An aspartate sits directly beside an arginine on a strand of the target, a response regulatory domain-containing protein, putting opposite charges side by side in the binding site. The rest of the site is made of loops and part of a helix.

The target sequence is: MTRVKPFVAVVDDDTSVNRAIRRLLRSIGVAADRFGTGDELLETMRSIPSYRPACVILDVQTPVSNGLEVQKGLADYGVPVIFTTAHEGVVERDRALAAGAIAYIRRPFDDELFIKAVRAAIDLVPRE

The starting design is a helical minibinder of 63 residues: MKTAEEKHREMYEETLKYVAPSSRERFIDVYEIFKAGGNPDNAMQFLIDAYKYFKKKYEERQQ

Predicted structure:
Amino acid sequence: MTRVKPFVAVVDDDTSVNRAIRRLLRSIGVAADRFGTGDELLETMRSIPSYRPACVILDVQTPVSNGLEVQKGLADYGVPVIFTTAHEGVVERDRALAAGAIAYIRRPFDDELFIKAVRAAIDLVPRE
Amino acid sequence: MKTAEEKHREMYEETLKYVAPSSRERFIDVYEIFKAGGNPDNAMQFLIDAYKYFKKKYEERQQ
Repeated sequence: MTRVKPFVAVVDDDTSVNRAIRRLLRSIGVAADRFGTGDELLETMRSIPSYRPACVILDVQTPVSNGLEVQKGLADYGVPVIFTTAHEGVVERDRALAAGAIAYIRRPFDDELFIKAVRAAIDLVPRE
Repeated sequence: MKTAEEKHREMYEETLKYVAPSSRERFIDVYEIFKAGGNPDNAMQFLIDAYKYFKKKYEERQQ
């Protein structure tokens, strides 16, 4: 199966934050989609087999299922996760990184740090 | 006789019939992402998958 052009899914129910992250991604040529909840993303991936983001930007405090639960669901698809948060909890960060998250980034964040994490995550996706 | 572009258009328009208004903008945006990838087979596969999903959702709303 040929590789689909990489795109990123942004999961955050704060529409202003979600749009700001997508604008940053667009400024470096990365296509992005949006979800208000991680459960919507997981349903889309389950139901639309060709929908496979190269990376997911995930707010730790997502509605319905918390971010760590969503991360477990995404692991079934092998999709890299970058967490964002308005708050930093040491236990949550350690759990997310131990479960394989690419990065755990507090908002407001350094654009260069965020972009570096996104590029690293996209490069992890197998070619072909 | 249909070209690949006509087949894409027909599948796209048929899929749209089943997309709820609240999902329409996202569906269009994602299809544009796949088209921008430059491989029309990937865009067509997305339409086929999306058609199955949205038709199922449409039928669920009719119950």

All structures and binding outcomes here are computed predictions, with no measured affinities behind them.

In the starting model, the binder's second helix lies against that pair, target Asp33 and Arg34, and extends toward target Phe7 and Val4. Its third helix meets the target stretch from Glu43 to Ser50. Each mutant makes one change to the best design so far and is compared with it.

F46Y adds a hydroxyl to binder Phe46, a third-helix residue that rests against target Ile48. The modelled interaction gets stronger, and the change is carried forward. Tyr46 touches the same isoleucine and finds no new partner, so the contacts do not explain the gain. A ring with a polar tip may suit the surroundings better while preserving the packing.

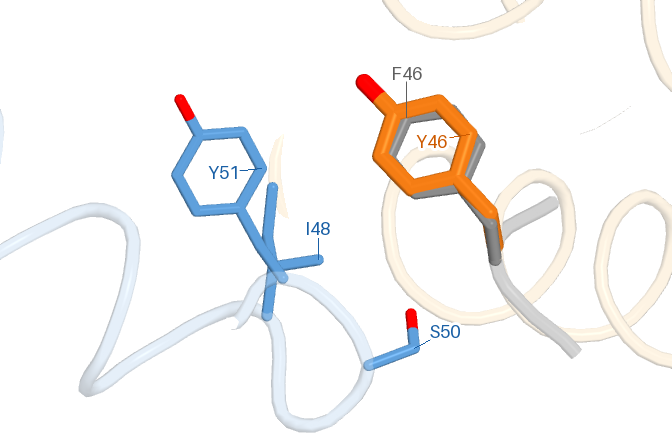
F46Y near target Ile48, Ser50 and Tyr51, with the old side chain in gray, the new one in orange and target residues in blue. Only one of the repeated predictions is pictured each time, with dashes for its possible hydrogen bonds; a bond that most other predictions lack is treated as absent in the text.

F34A cuts binder Phe34, which lies against target Val4 and Phe7 from the second helix, down to a methyl group. Predicted binding weakens sharply, and Phe34 stays. The mutant cannot be placed reliably on the target, so there are no new contacts to inspect. Removing the ring probably leaves a gap at a hydrophobic patch that alanine is too small to cover.

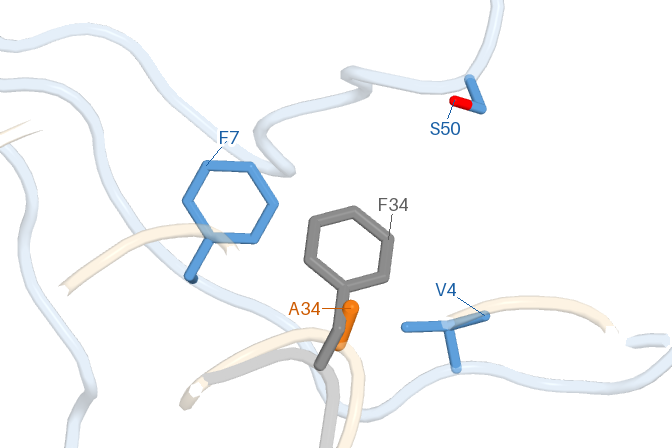
F34A with target Val4, Phe7 and Ser50.

D29K reverses the charge of binder Asp29, the second-helix residue forming a salt bridge with target Arg34. This is predicted to weaken binding greatly, and the change is dropped. No dependable bound arrangement emerges. The likely cause is that lysine both removes an attraction and brings a positive charge up to the arginine.

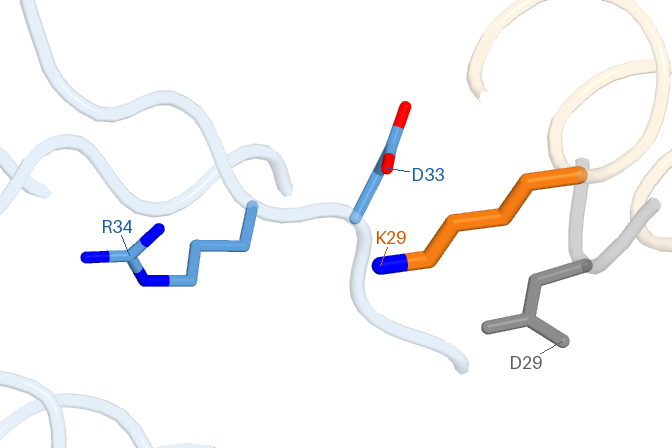
D29K beside target Asp33 and Arg34.

D49F puts an aromatic ring in place of binder Asp49 on the third helix. The aspartate touches target Ile48 and Pro49 and hydrogen-bonds to both the backbone and the side chain of target Ser50. The modelled interaction gets much weaker, so Asp49 is retained. The binder's placement becomes uncertain. Although isoleucine and proline make this loop look hydrophobic, a phenylalanine side chain cannot replace the hydrogen bonds, and its bulk may also crowd the loop.

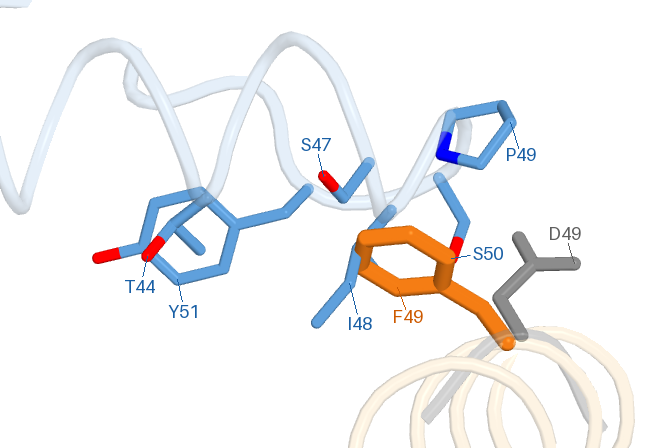
D49F laid onto the earlier design's pose, with target Ile48, Pro49, Ser50 and their neighbors.

D29T replaces binder Asp29, the salt-bridge partner of target Arg34, with a small, neutral, polar residue. The result is a large loss in predicted binding, and the aspartate again stays. The model offers no trustworthy complex. Since threonine brings no positive charge, repulsion alone cannot account for both mutants at this position. Their shared loss of the carboxylate facing the arginine is the simpler explanation.

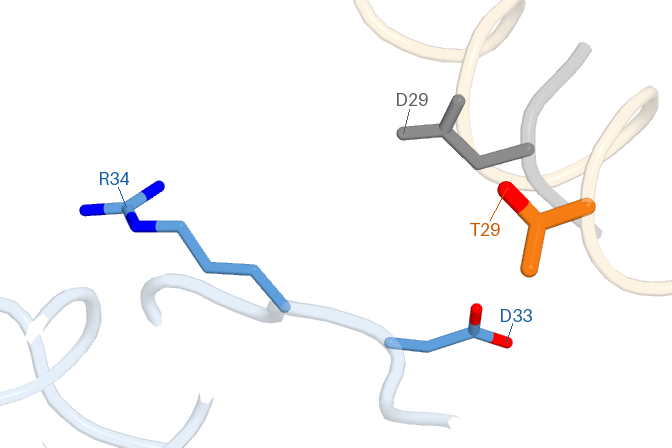
D29T beside target Asp33 and Arg34.

R26H exchanges binder Arg26 on the second helix for a shorter, mostly neutral ring. The arginine makes a salt bridge with target Asp33 and lies along target Asp33, Arg34 and Phe35. The modelled interaction gets much stronger, and this mutant becomes the best design so far. His26 hydrogen-bonds to Asp33 and sits against both it and Phe35. Histidine plausibly satisfies the aspartate without holding a positive charge near target Arg34, as Arg26 does in the starting model.

The interface also shifts elsewhere. Binder Ile33 now reaches target Asp33, binder Phe34 reaches target Tyr51, and binder Gly37 forms a backbone-to-backbone hydrogen bond with target Lys5. Meanwhile, binder Glu25 loses its salt bridge to target Arg34, and binder Val30 and Tyr53 lose touch with target Asp33 and Glu43, respectively. Some of the gain may come from this broader resettling.

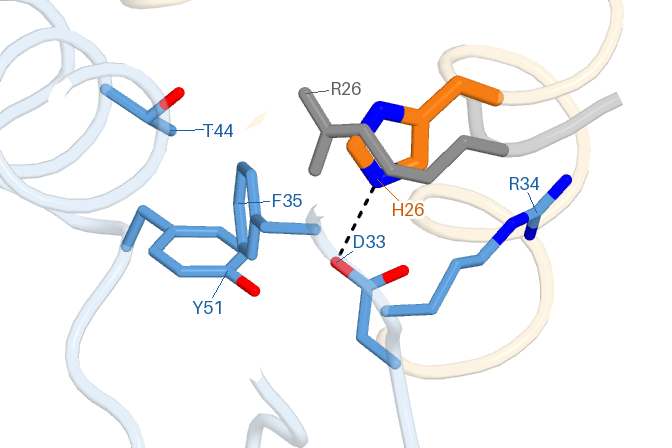
R26H among target Asp33, Arg34, Phe35, Thr44 and Tyr51.

I33V removes one carbon from binder Ile33, which nestles against target Phe7, Ala31 and Asp33 from the second helix. The change is predicted to weaken binding severely and is not kept. The mutant has no well-defined position on the target. Valine is still hydrophobic and branched, so the loss suggests that this spot needs the full reach of isoleucine.

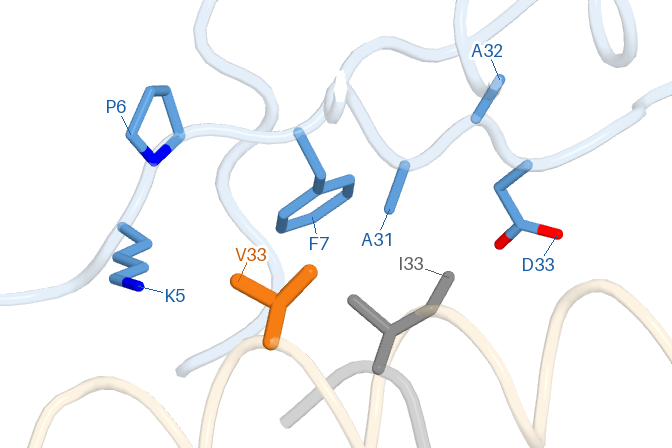
I33V with target Phe7, Ala31, Asp33 and nearby residues.

N39W places a tryptophan in the loop between the binder's second and third helices, where Asn39 touches target Val4. Predicted binding falls steeply, and Asn39 remains. With no reliable complex to examine, the cause is uncertain. The indole may be too large for the space beside the valine, or the loop may depend on a backbone shape that asparagine adopts more easily.

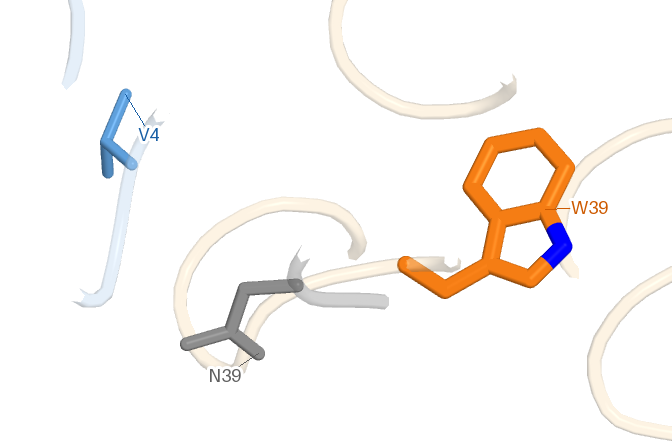
N39W next to target Val4.

F34H substitutes a smaller, polar ring for binder Phe34, which now contacts target Phe7 and Tyr51. The modelled interaction becomes far weaker, and the phenylalanine is kept. No convincing bound structure results. Taken with F34A, this suggests that the position needs a large nonpolar surface against the target's aromatic residues, and that a ring alone is not enough.

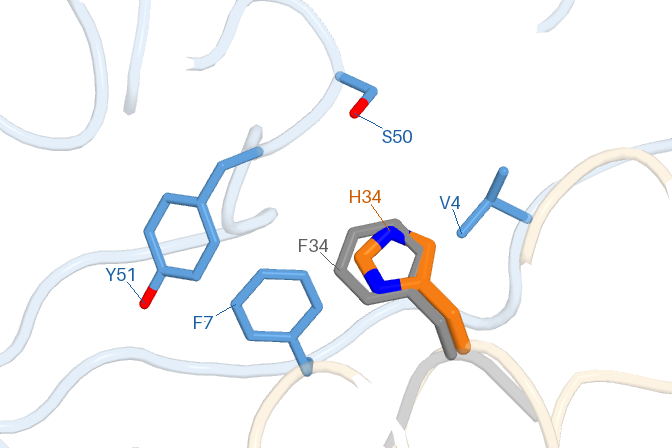
F34H with target Val4, Phe7, Ser50 and Tyr51.

G37Q adds a side chain to binder Gly37, at the end of the second helix, whose backbone hydrogen-bonds to the backbone of target Lys5. Predicted binding is about the same, so the best design so far keeps its glycine. Gln37 also hydrogen-bonds to the Lys5 backbone and additionally leans on target Val4 and Lys5. There appears to be room here, but the added contact may only offset the cost of ordering a flexible side chain.

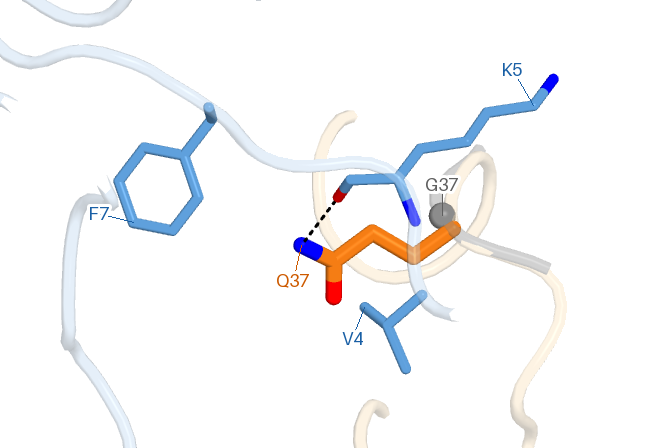
G37Q near target Val4, Lys5 and Phe7.

Y46S keeps a hydroxyl but removes the ring of binder Tyr46, which rests on target Ile48. A much weaker modelled interaction follows, and Tyr46 stays. The binder no longer settles into a dependable position. Phenylalanine and tyrosine both reach the isoleucine, while serine is probably too short, so a hydroxyl seems useful here only when a ring carries it.

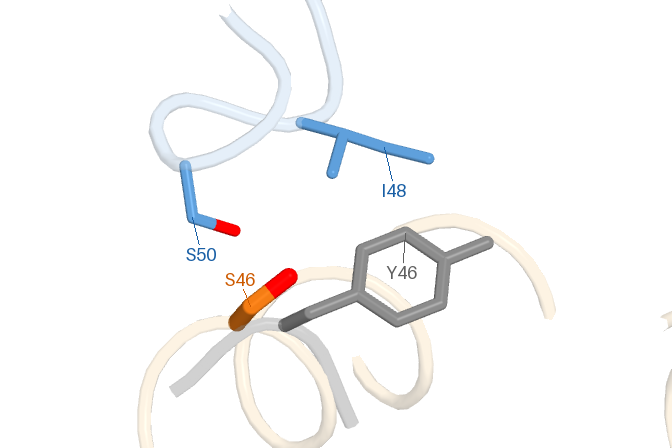
Y46S laid onto the earlier design's pose, with target Ile48 and Ser50.

I33N puts a polar amide at binder Ile33, in contact with target Phe7, Ala31 and Asp33. Binding is predicted to weaken greatly, and the change is discarded. The bound geometry is unresolved. Asparagine could in principle hydrogen-bond to the aspartate, but it would cover the phenylalanine and alanine poorly. Like valine, it offers less nonpolar bulk than isoleucine, which may explain both losses.

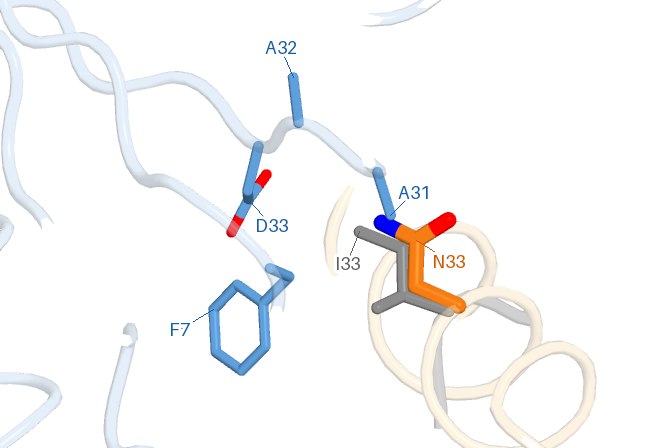
I33N laid onto the earlier design's pose, with target Phe7, Ala31, Ala32 and Asp33.

V30T swaps a methyl group for a hydroxyl on binder Val30, a second-helix residue touching target Tyr51. This is predicted to strengthen binding, and the mutant becomes the best design so far. Thr30 keeps the Tyr51 contact and adds a hydrogen bond to target Asp33. Elsewhere, binder Asn39 gains contact with target Thr2 and binder Asn42 with target Val4, while binder His26 stops packing against Asp33 but still hydrogen-bonds to it. Threonine probably helps by preserving valine's shape while giving the aspartate another donor.

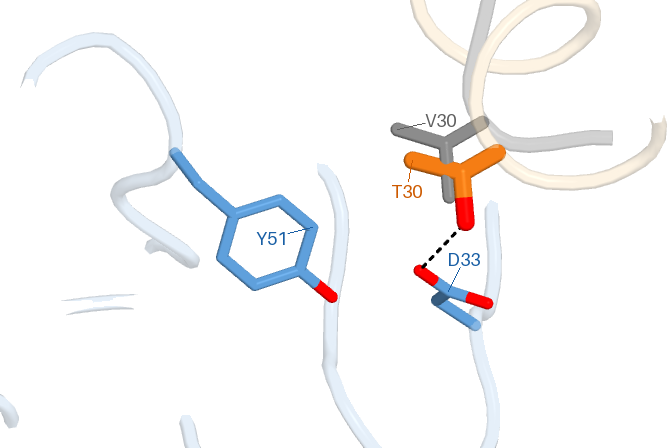
V30T with target Asp33 and Tyr51.

K57R changes the positively charged group of binder Lys57, a third-helix residue that now only grazes target Glu43. The modelled interaction gets much weaker, and the lysine is retained. Arg57 makes no consistent contact with the target, and binder Asn39 loses its contact with target Thr2. These small differences do not explain so large a loss.

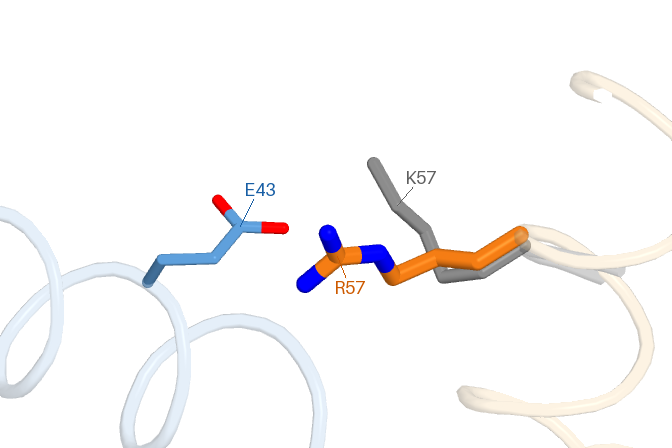
K57R near target Glu43.

H26Q replaces the ring of binder His26 with a flexible amide. At this stage the histidine hydrogen-bonds to target Asp33 and to the backbone of target Arg34, and it lies against Arg34 and Phe35. Predicted binding weakens, so His26 stays. Gln26 preserves the hydrogen bonds but loses the packing, and binder Glu25 regains its salt bridge with target Arg34 without making up the difference. Arginine packs here but is charged, and glutamine is neutral but does not pack. Histidine's advantage is plausibly that it combines hydrogen bonding and packing with little charge.

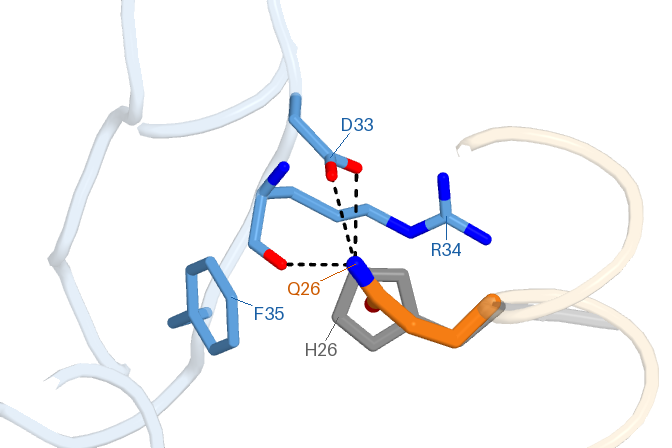
H26Q beside target Asp33, Arg34 and Phe35.

A36E introduces a negative charge at binder Ala36, near the end of the second helix, where the alanine just brushes target Lys5. The modelled interaction is essentially unchanged, and the change is not carried forward. Glu36 likewise only skims the lysine and forms no salt bridge, while binder Asn39 loses touch with target Thr2. The glutamate probably points mostly into solvent.

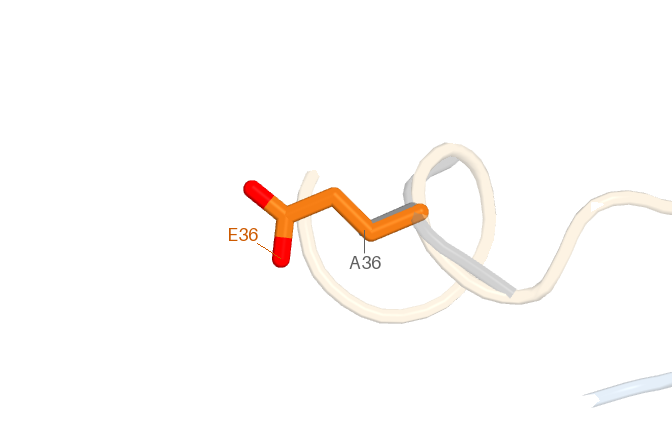
A36E, with no target residue close enough to be drawn.

The best design overall carries F46Y, R26H and V30T. It is predicted to bind much more strongly than the starting design, and its interface is modelled with confidence.

Its sequence is: MKTAEEKHREMYEETLKYVAPSSREHFIDTYEIFKAGGNPDNAMQYLIDAYKYFKKKYEERQQ

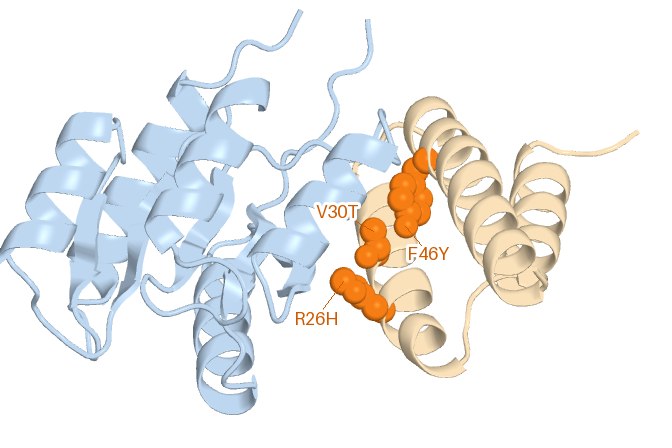
The whole final complex, with the target in pale blue, the binder in pale orange and the side chains changed by F46Y, R26H and V30T as orange spheres.

The predictions favor a binder that treats the target's neighboring charges differently. Target Arg34 is best met with a carboxylate, binder Asp29, and neither lysine nor threonine substitutes for it. Target Asp33 is best met with compact, largely neutral hydrogen-bond donors that also pack: histidine at binder position 26, against target Phe35, and threonine at position 30, against target Tyr51. Farther along that helix, the models favor full-sized hydrophobic side chains, binder Ile33 and Phe34, around target Phe7. On the third helix they favor an aromatic ring at position 46, preferably tyrosine, against target Ile48, and an aspartate at position 49 to hydrogen-bond with target Ser50.

The same predictions argue against smaller or more polar residues at binder positions 33 and 34, loss of the ring at 46, bulky aromatics at 39 and 49, and arginine at 26 or 57, although the reason at 57 is unclear. Binder positions 36 and 37 tolerate glutamate and glutamine, respectively, with no predicted gain in binding.